# Antibody edits against Bacillales isopropylmalate synthase

Target, isopropylmalate synthase (possibly a single domain): MNQMELVRFFMSASDADIQRFMRKKTGIELSLQEIQQLRPLLAGANMSWLLSGVPKDVLKRVDKVIGKEKRKQLMNLLN

Starting antibody Fv, numbered sequentially along each chain: VH: EVQLVESGGGLVQPGGSLRLSCAASGFTSDASMETWVRQAPGKGLEWVSYIIGRNGKKYYADSVKGRFTISRDNSKNTLYLQMNSLRAEDTAVYYCAREELQSDGTITQVWGQGTLVTVSS VL: DIQMTQSPSSLSASVGDRVTITCQASQDILNILNWYQQKPGKAPKLLIYDATSLETGVPSRFSGSGSGTDFTFTISSLQPEDIATYYCQQLLSTPFTFGQGTKVEIK

Here is the predicted structure of the unmutated complex.
């Protein structure tokens, strides 16, 4: 799974479906509130995320929502 | 002047193997992504494989998985495509392409001239 | 796999005409779509990335618009050197599929 595929899923699926998918595919537990707060942070995705990864400023904002440990686990499962 | 030059194409029998090379010159930074795209005679473009510069992750079209391997030799600044178990439907011009994300946020892309692979008995 | 369907397959227009090519994705691809020009016997050339961004050096008569599933490529005033086949490509999900191409000719 690449980072763009995950972004599309977060933008298009229900909070419950995202929570279920993340638990099943990654083992990462995200609350519905965390999912709601993550969604707007991902809205700016573009080709540069494919080429060089998620920008550091976006990663810092993700850390504030789910914590560094969950964020690192998630990034290790993505490309 | 930046340049990509493919080589290694030719005539090969079904079931055979071939290794394509894509030599890069003139680039001052590392590639963000390198790609193989093929085009059968008279047909459209088909994505084959890519490799990501930052993490070395490799991806393949289903039609080539298990038969083709993309790789990179950093010391030679050269991209490779190892093609095994070749089939008639692999007959195509094979292009390499290189993408770089620039410091100003723009994307630049360079293509090679292509190399013809013909798979025929 | 995400299918990319271009329309039309071919077109013929006069110098100075506005040319419009459409590309439809079978799934939402955000704006992660490139447009390419390929002249006979040559490699493709990137014109537009992220649906709307022109690559450096691409003439301003080329433009792109759209997001989601419906995308449009426009040549505002067709020039003789614009004879080529044009392709869209989605880069959201592997395989990074291309449209089937649109051949543009001068009347």
């Amino acid at each position: 799974m690449n980072q763009m595929e995950l972004v599309r899923f977060f933008m298009s699926a229900s909070d419950a479906d995202i929570q279920r998918f993340m638990r099943k595919k990654t083992g990462i537990e995200l609350s519905l509130q965390e999912i709601q707060q993550l969604r707007p942070l991902l809205a700016g995705a573009n080709m540069s995320w494919l080429l060089s990864g998620v920008p550091k400023d976006v990663l810092k904002r993700v850390d504030k929502v789910i914590g560094k440990e969950k964020r690192k686990q998630l990034m290790n499962l993505l490309n | 002047e930046v340049q990509l030059v493919e080589s290694g194409g030719g005539l090969v029998q079904p079931g055979g193997s071939l290794r394509l090379s894509c030599a890069a010159s003139g680039f001052t930074s590392d590639a963000s992504m390198e790609t193989w795209v093929r085009q059968a005679p008279g047909k459209g473009l088909e994505w084959v494989s890519y490799i990501i510069g930052r993490n070395g992750k490799k991806y393949y079209a289903d039609s080539v998985k298990g038969r083709f391997t993309i790789s990179r030799d950093n010391s030679k600044n050269t991209l490779y495509l190892q093609m095994n178990s070749l089939r008639a439907e692999d007959t195509a011009v094979y292009y390499c392409a290189r993408e770089e994300l620039q410091s100003d946020g723009t994307i630049t892309q360079v293509w090679g001239q292509g190399t013809l692979v013909t798979v025929s008995s | 796999d995400i299918q990319m369907t271009q329309s039309p397959s071919s077109l013929s227009a006069s110098v100075g005409d506005r040319v419009t090519i459409t590309c439809q994705a079978s799934q939402d691809i955000l704006n992660i779509l490139n447009w390419y020009q390929q002249k006979p016997g040559k490699a493709p050339k990137l014109l537009i990335y992220d649906a709307t961004s022109l690559e450096t050096g691409v003439p301003s008569r080329f433009s792109g618009s759209g997001s989601g599933t419906d995308f449009t490529f426009t040549i505002s005033s067709l020039q003789p050197e614009d004879i080529a086949t044009y392709y869209c490509q989605q880069l959201l999900s592997t395989p990074f599929t291309f449209g089937q191409g649109t051949k543009v000719e001068i009347k």

All structures and effects described here are computed predictions, untested by experiment.

## Step 1: heavy-chain S32→R + light-chain L92→E

Heavy-chain S32 rested against target L51, while light-chain L92 lay against target M4 and R8 and hydrogen-bonded through its backbone to N2. The pair was predicted to diminish binding sharply, leaving the starting design as the template for further edits. No reliable binding mode emerged. Either new charge may have been poorly accommodated beside nonpolar target side chains.

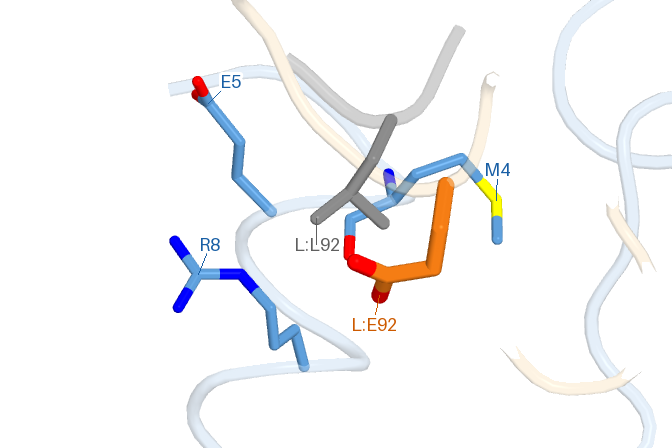
Light-chain L92→E near target M4, E5 and R8, with the old side chain gray, the new one orange and target residues blue. Only one of the repeated predictions is pictured each time, with dashes for its possible hydrogen bonds; a bond that most other predictions lack is treated as absent in the text.

## Step 2: heavy-chain Y50→V + light-chain L91→A

Heavy-chain Y50 grazed target L50, and light-chain L91 packed against target M47 and L50. The variant was a far poorer predicted binder and was dropped. It could not be placed confidently on the target. Shortening both side chains plausibly left a gap around these hydrophobic residues.

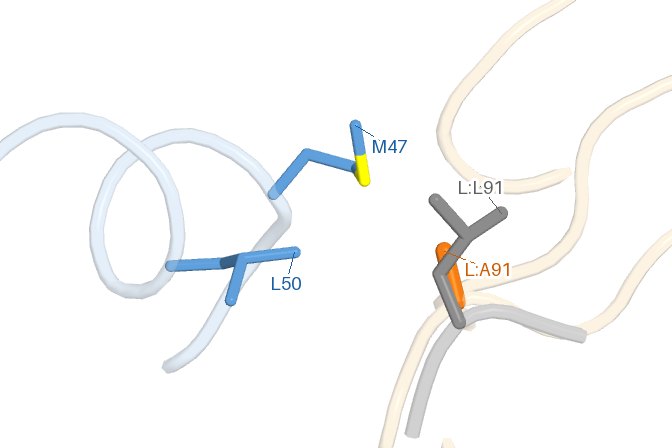
Light-chain L91→A overlaid on the template's pose, with target M47 and L50.

## Step 3: heavy-chain E99→M + L101→K

In CDR-H3, E99 barely reached target L51, and L101 leaned on target S48. These edits were predicted to boost binding, and the variant became the template. Heavy-chain M99 packed against target M47 and L51, while K101 spanned target S48 and L51 and hydrogen-bonded to S52. Methionine probably suited this greasy patch better than a carboxylate, and lysine offered both a hydrocarbon stem and a polar tip.

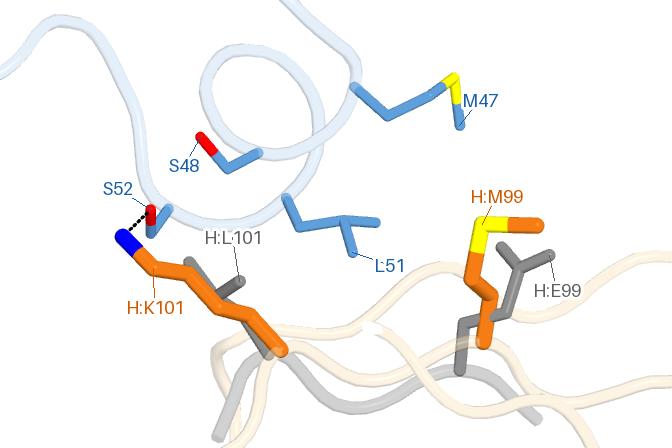
Heavy-chain E99→M + L101→K with target M47, S48, L51 and S52.

## Step 4: light-chain L30→D + D50→M

Light-chain L30 touched target M11. Light-chain D50 sat against target N46 and M47, hydrogen-bonding to the M47 backbone. The changes were predicted to destabilize the complex and were not kept. Light-chain M50 preserved the packing but lost the hydrogen bond, and D30 made no lasting contact. Either loss could have mattered.

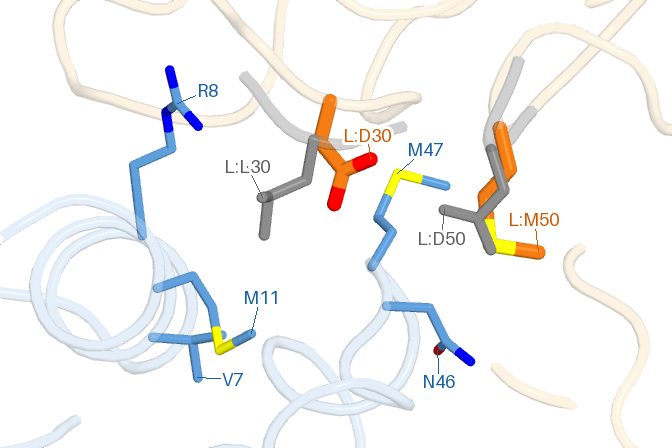
Light-chain L30→D + D50→M with target R8, M11, N46 and M47.

## Step 5: heavy-chain R54→G + light-chain N31→D + I32→Y

Heavy-chain R54 lay against target S52, light-chain N31 skimmed target A45, and light-chain I32 contacted target M4 and N46. The combination was predicted to be deleterious, so the template stood. Light-chain Y32 retained isoleucine's partners, but heavy-chain G54 and light-chain D31 had no steady ones. Heavy-chain K101 and I107 also slipped off target L51, suggesting looser hydrophobic packing.

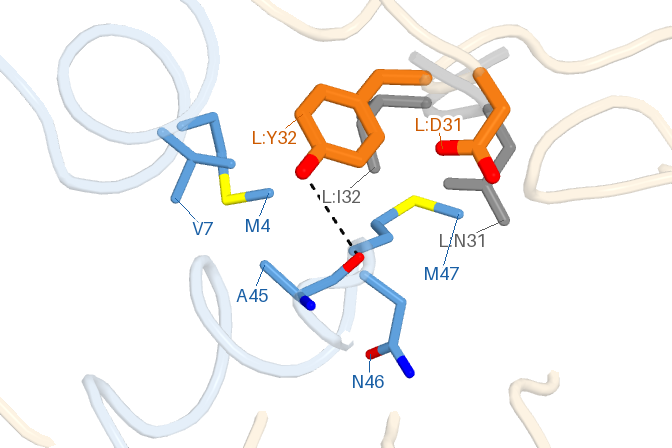
Light-chain N31→D + I32→Y with target M4, A45 and N46.

## Step 6: light-chain D50→G + L91→H + L92→R

Light-chain D50 held the target M47 backbone, L91 met the M47 side chain, and L92 adjoined target R8. This variant was predicted to destabilize the complex severely and was discarded. No dependable pose was found. Removing a hydrogen-bonding group, making a hydrophobic contact polar and placing arginine beside arginine could each have contributed.

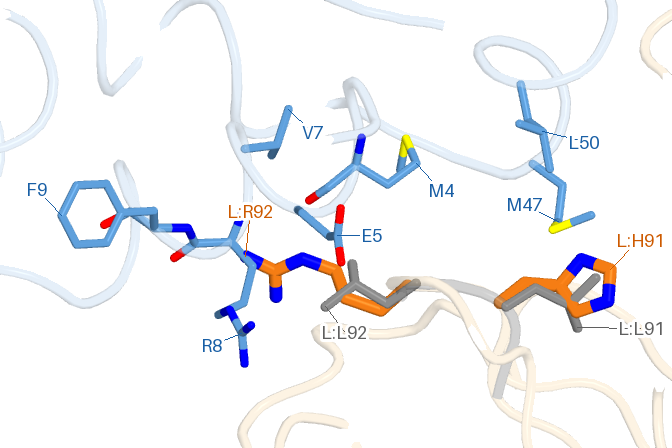
Light-chain L91→H + L92→R overlaid on the template's pose, with target M4, R8, M47 and L50.

## Step 7: heavy-chain I107→Y + light-chain D28→Y

Heavy-chain I107 packed against target M47 and L51, whereas light-chain D28 only brushed target R8. The double tyrosine variant was a poorer predicted binder and was set aside. Heavy-chain Y107 added hydrogen bonds to target N46 and the S48 backbone, and light-chain Y28 reached target M11. However, heavy-chain M99 lost target M47 and L51, so the larger ring may have displaced a useful neighbor.

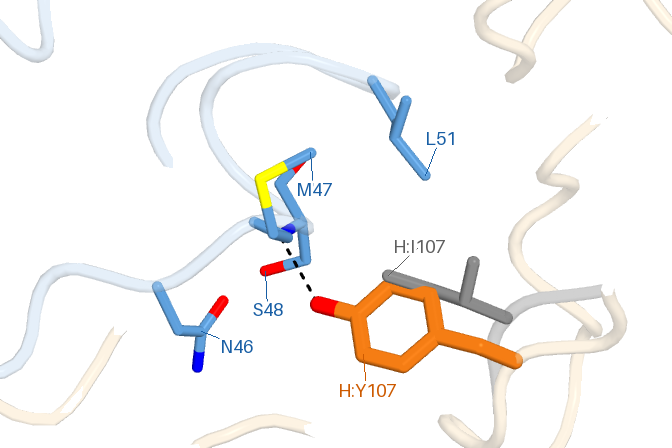
Heavy-chain I107→Y with target N46, M47, S48 and L51.

## Step 8: heavy-chain I107→V + light-chain L30→S

Heavy-chain I107 bridged target M47 and L51, and light-chain L30 met target M11. Shortening both was predicted to diminish binding, and the template was unchanged. Heavy-chain V107 reached only target L51, while light-chain S30 had no stable partner. Together with step 7, this hinted that isoleucine was about the right size, though neither step changed it alone.

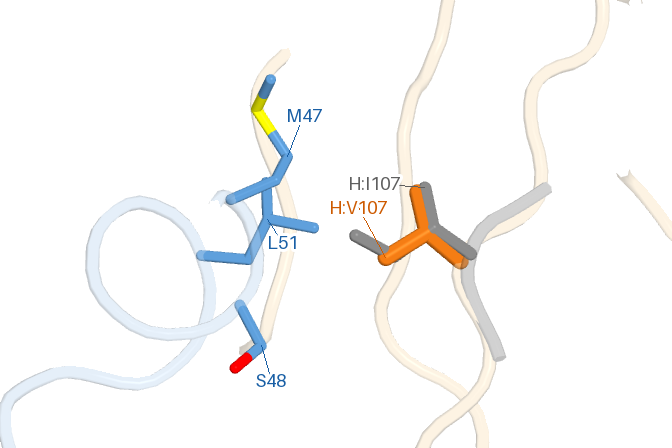
Heavy-chain I107→V with target M47, S48 and L51.

## Step 9: heavy-chain I52→L + K58→T

In CDR-H2, I52 contacted target L50, and K58 made no persistent contact. The edits were predicted to be neutral and were not adopted. Heavy-chain L52 still met target L50, and T58 stayed clear of the target. Either leucine isomer apparently supplied adequate nonpolar surface.

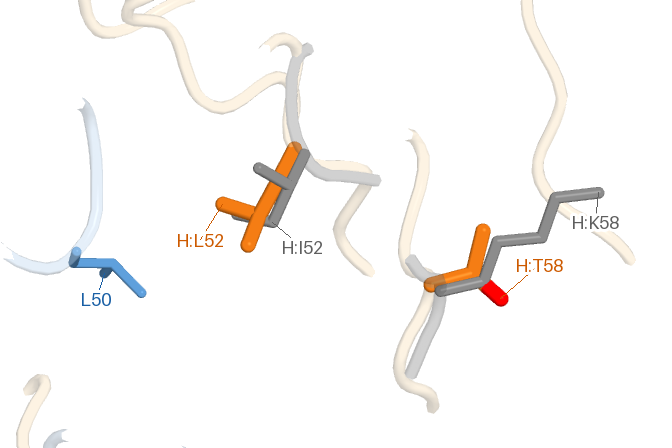
Heavy-chain I52→L + K58→T with target L50.

## Step 10: heavy-chain K101→M + light-chain D50→W

Both original residues combined packing with a hydrogen bond, heavy-chain K101 to target S52 and light-chain D50 to the target M47 backbone. Replacing them was predicted to be deleterious, and both were retained. Heavy-chain M101 and light-chain W50 still packed against the target, but both hydrogen bonds vanished, and heavy-chain I107 lost target M47 and L51. Nonpolar bulk seemingly could not replace the polar contacts.

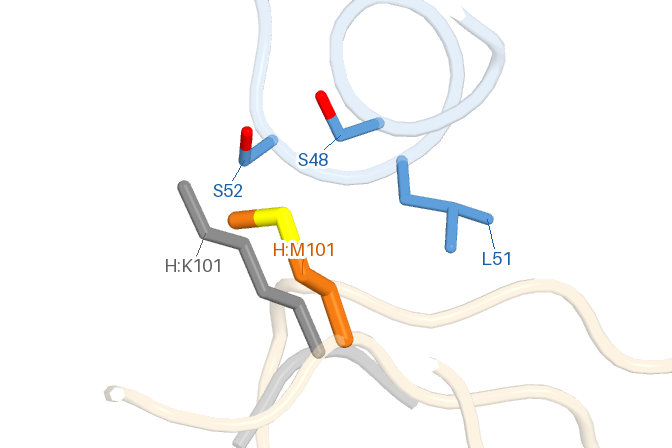
Heavy-chain K101→M with target S48, L51 and S52.

## Step 11: heavy-chain Y59→T + light-chain T94→L

Heavy-chain Y59 packed against and hydrogen-bonded to target N79, while light-chain T94 faintly touched target N2 and E5. Predicted binding was essentially unchanged, and the template stayed. Heavy-chain T59 let go of target N79, and light-chain L94 remained marginal. The tyrosine's bond to the target's terminal residue therefore looked dispensable.

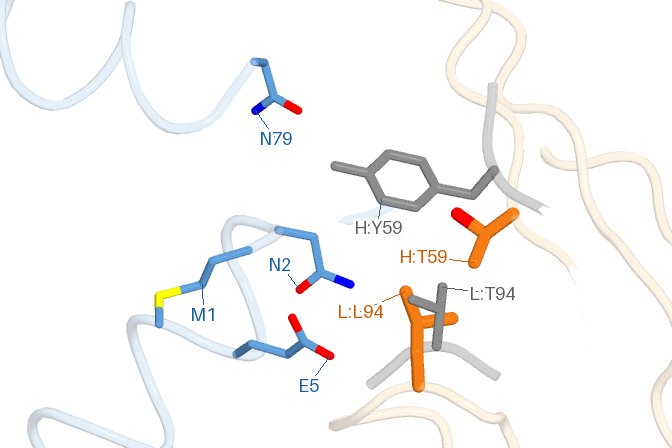
Heavy-chain Y59→T + light-chain T94→L with target N2, E5 and N79.

## Step 12: heavy-chain R54→K + light-chain L92→F

Heavy-chain R54 bordered target S52, and light-chain L92 bordered target R8. The result was a comparable predicted binder, which did not replace the template. Heavy-chain K54 kept its contact, and light-chain F92 covered target V7 as well as R8, although heavy-chain I107 lost its packing. Light-chain position 92 seemed to tolerate another hydrophobic residue more readily than the charges of steps 1 and 6.

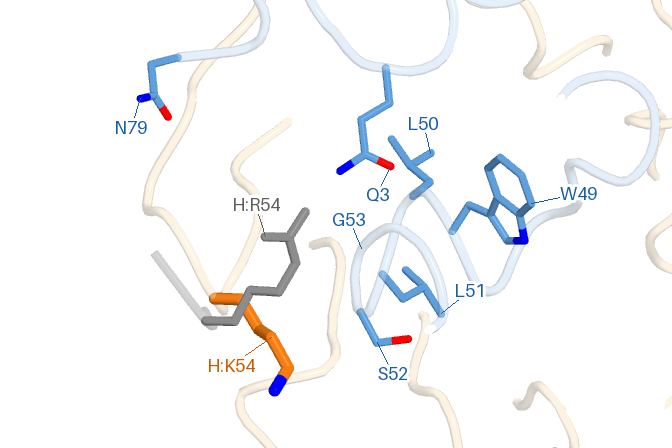
Heavy-chain R54→K with target L50, L51, S52 and G53.

## Step 13: heavy-chain S32→A + K58→I + light-chain T94→V

Heavy-chain S32 now only grazed target L51, heavy-chain K58 had no steady partner, and light-chain T94 skimmed target N2 and E5. Together the edits were predicted to be beneficial, and all entered the template. The new side chains made little or no contact themselves, so they did not explain the gain. Elsewhere, heavy-chain A31 and R54 gained target S52 and G53, respectively, and the light-chain D28 backbone bonded to target R8, perhaps reflecting subtle loop shifts.

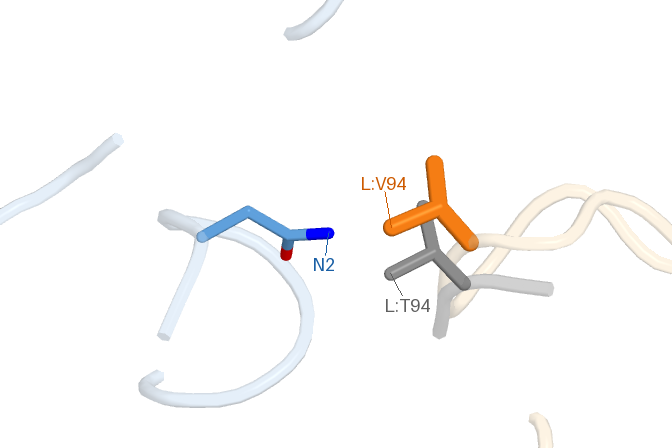
Light-chain T94→V with target N2.

## Step 14: heavy-chain T28→L + G53→V + light-chain V94→T

Heavy-chain T28 and G53 lacked steady target contacts, and light-chain V94 barely met target N2. This set was predicted to destabilize the complex and was not carried forward. The replacements hardly engaged the target, but heavy-chain R54 lost target G53, and heavy-chain I107 lost target M47 and L51. A branched residue in place of glycine may have strained CDR-H2, although the contacts did not establish a cause.

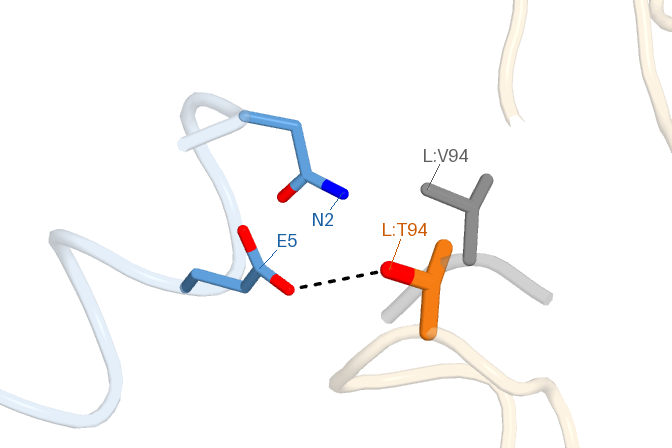
Light-chain V94→T with target N2 and E5.

## Step 15: heavy-chain R54→Y + light-chain L30→R

Heavy-chain R54 lay along target S52 and G53, and light-chain L30 now rested on target R8. The variant was a better predicted binder and became the template. Heavy-chain Y54 covered target L51, S52 and G53 and hydrogen-bonded to Q3. Light-chain R30 packed against target V7 and R8 and bonded to the backbone of A43 and A45. Both probably helped by pairing a broad packing surface with a polar tip, though their shares could not be separated.

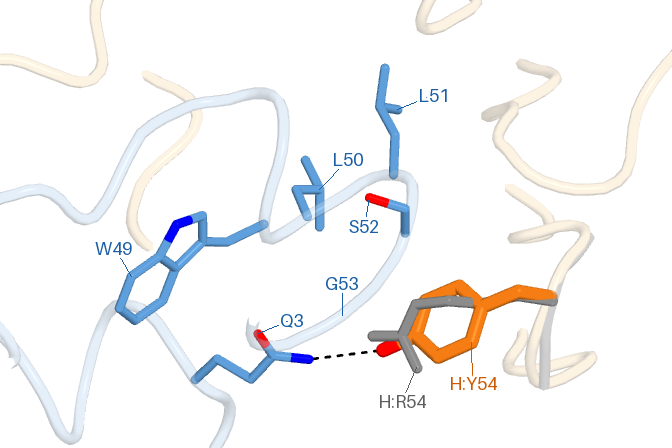
Heavy-chain R54→Y with target Q3, L51, S52 and G53.

## Step 16: heavy-chain Y54→L + Y59→S + light-chain F96→Y

Heavy-chain Y54 linked target Q3 with L51 through G53, heavy-chain Y59 now just brushed target N79, and light-chain F96 packed against target L50. These edits were predicted to diminish binding, so the template was kept. Heavy-chain L54 touched only target S52, and S59 had no steady contact. Light-chain Y96 exchanged its packing for a hydrogen bond to target N2. Because shortening heavy-chain Y59 had been tolerated earlier, the other two edits were likelier causes.

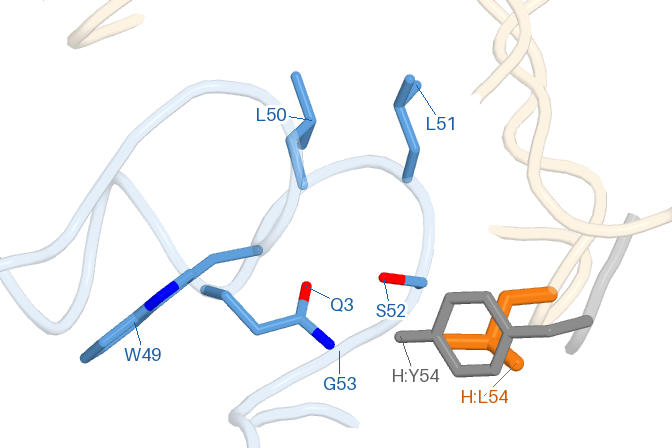
Heavy-chain Y54→L with target Q3, L51, S52 and G53.

## The resulting design and the target's preferences

The best design came from step 15 and was a far better predicted binder than the start, with a confidently modelled interface. It carried heavy-chain S32→A + R54→Y + K58→I + E99→M + L101→K and light-chain L30→R + T94→V.

Its sequence: VH: EVQLVESGGGLVQPGGSLRLSCAASGFTSDAAMETWVRQAPGKGLEWVSYIIGYNGKIYYADSVKGRFTISRDNSKNTLYLQMNSLRAEDTAVYYCARMEKQSDGTITQVWGQGTLVTVSS VL: DIQMTQSPSSLSASVGDRVTITCQASQDIRNILNWYQQKPGKAPKLLIYDATSLETGVPSRFSGSGSGTDFTFTISSLQPEDIATYYCQQLLSVPFTFGQGTKVEIK

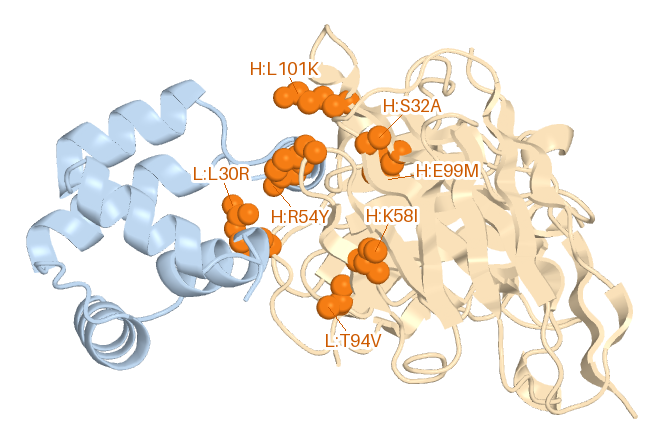
The whole complex, with the target pale blue, the antibody pale orange and side chains that differ from the start as orange spheres.

The predictions favored close-fitting nonpolar side chains over the target's helical M47, L50 and L51. Heavy-chain M33, I52 (or leucine), M99 and I107 supplied these, along with light-chain L91 and F96. Light-chain I32 and L92 covered target M4, and phenylalanine was tolerated at the latter position.

Around this core, they favored residues that both packed and hydrogen-bonded: heavy-chain K101 to target S52, heavy-chain Y54 to target Q3, light-chain D50 to the target M47 backbone, and light-chain R30 to the target A43 and A45 backbone.

Since edits always came in groups, individual preferences remained inferences. The predictions argued against charge at light-chain 92, a smaller or polar residue at light-chain 91, resizing heavy-chain I107, short side chains at light-chain 30 or heavy-chain 54, and trading the hydrogen-bonding residues for nonpolar bulk.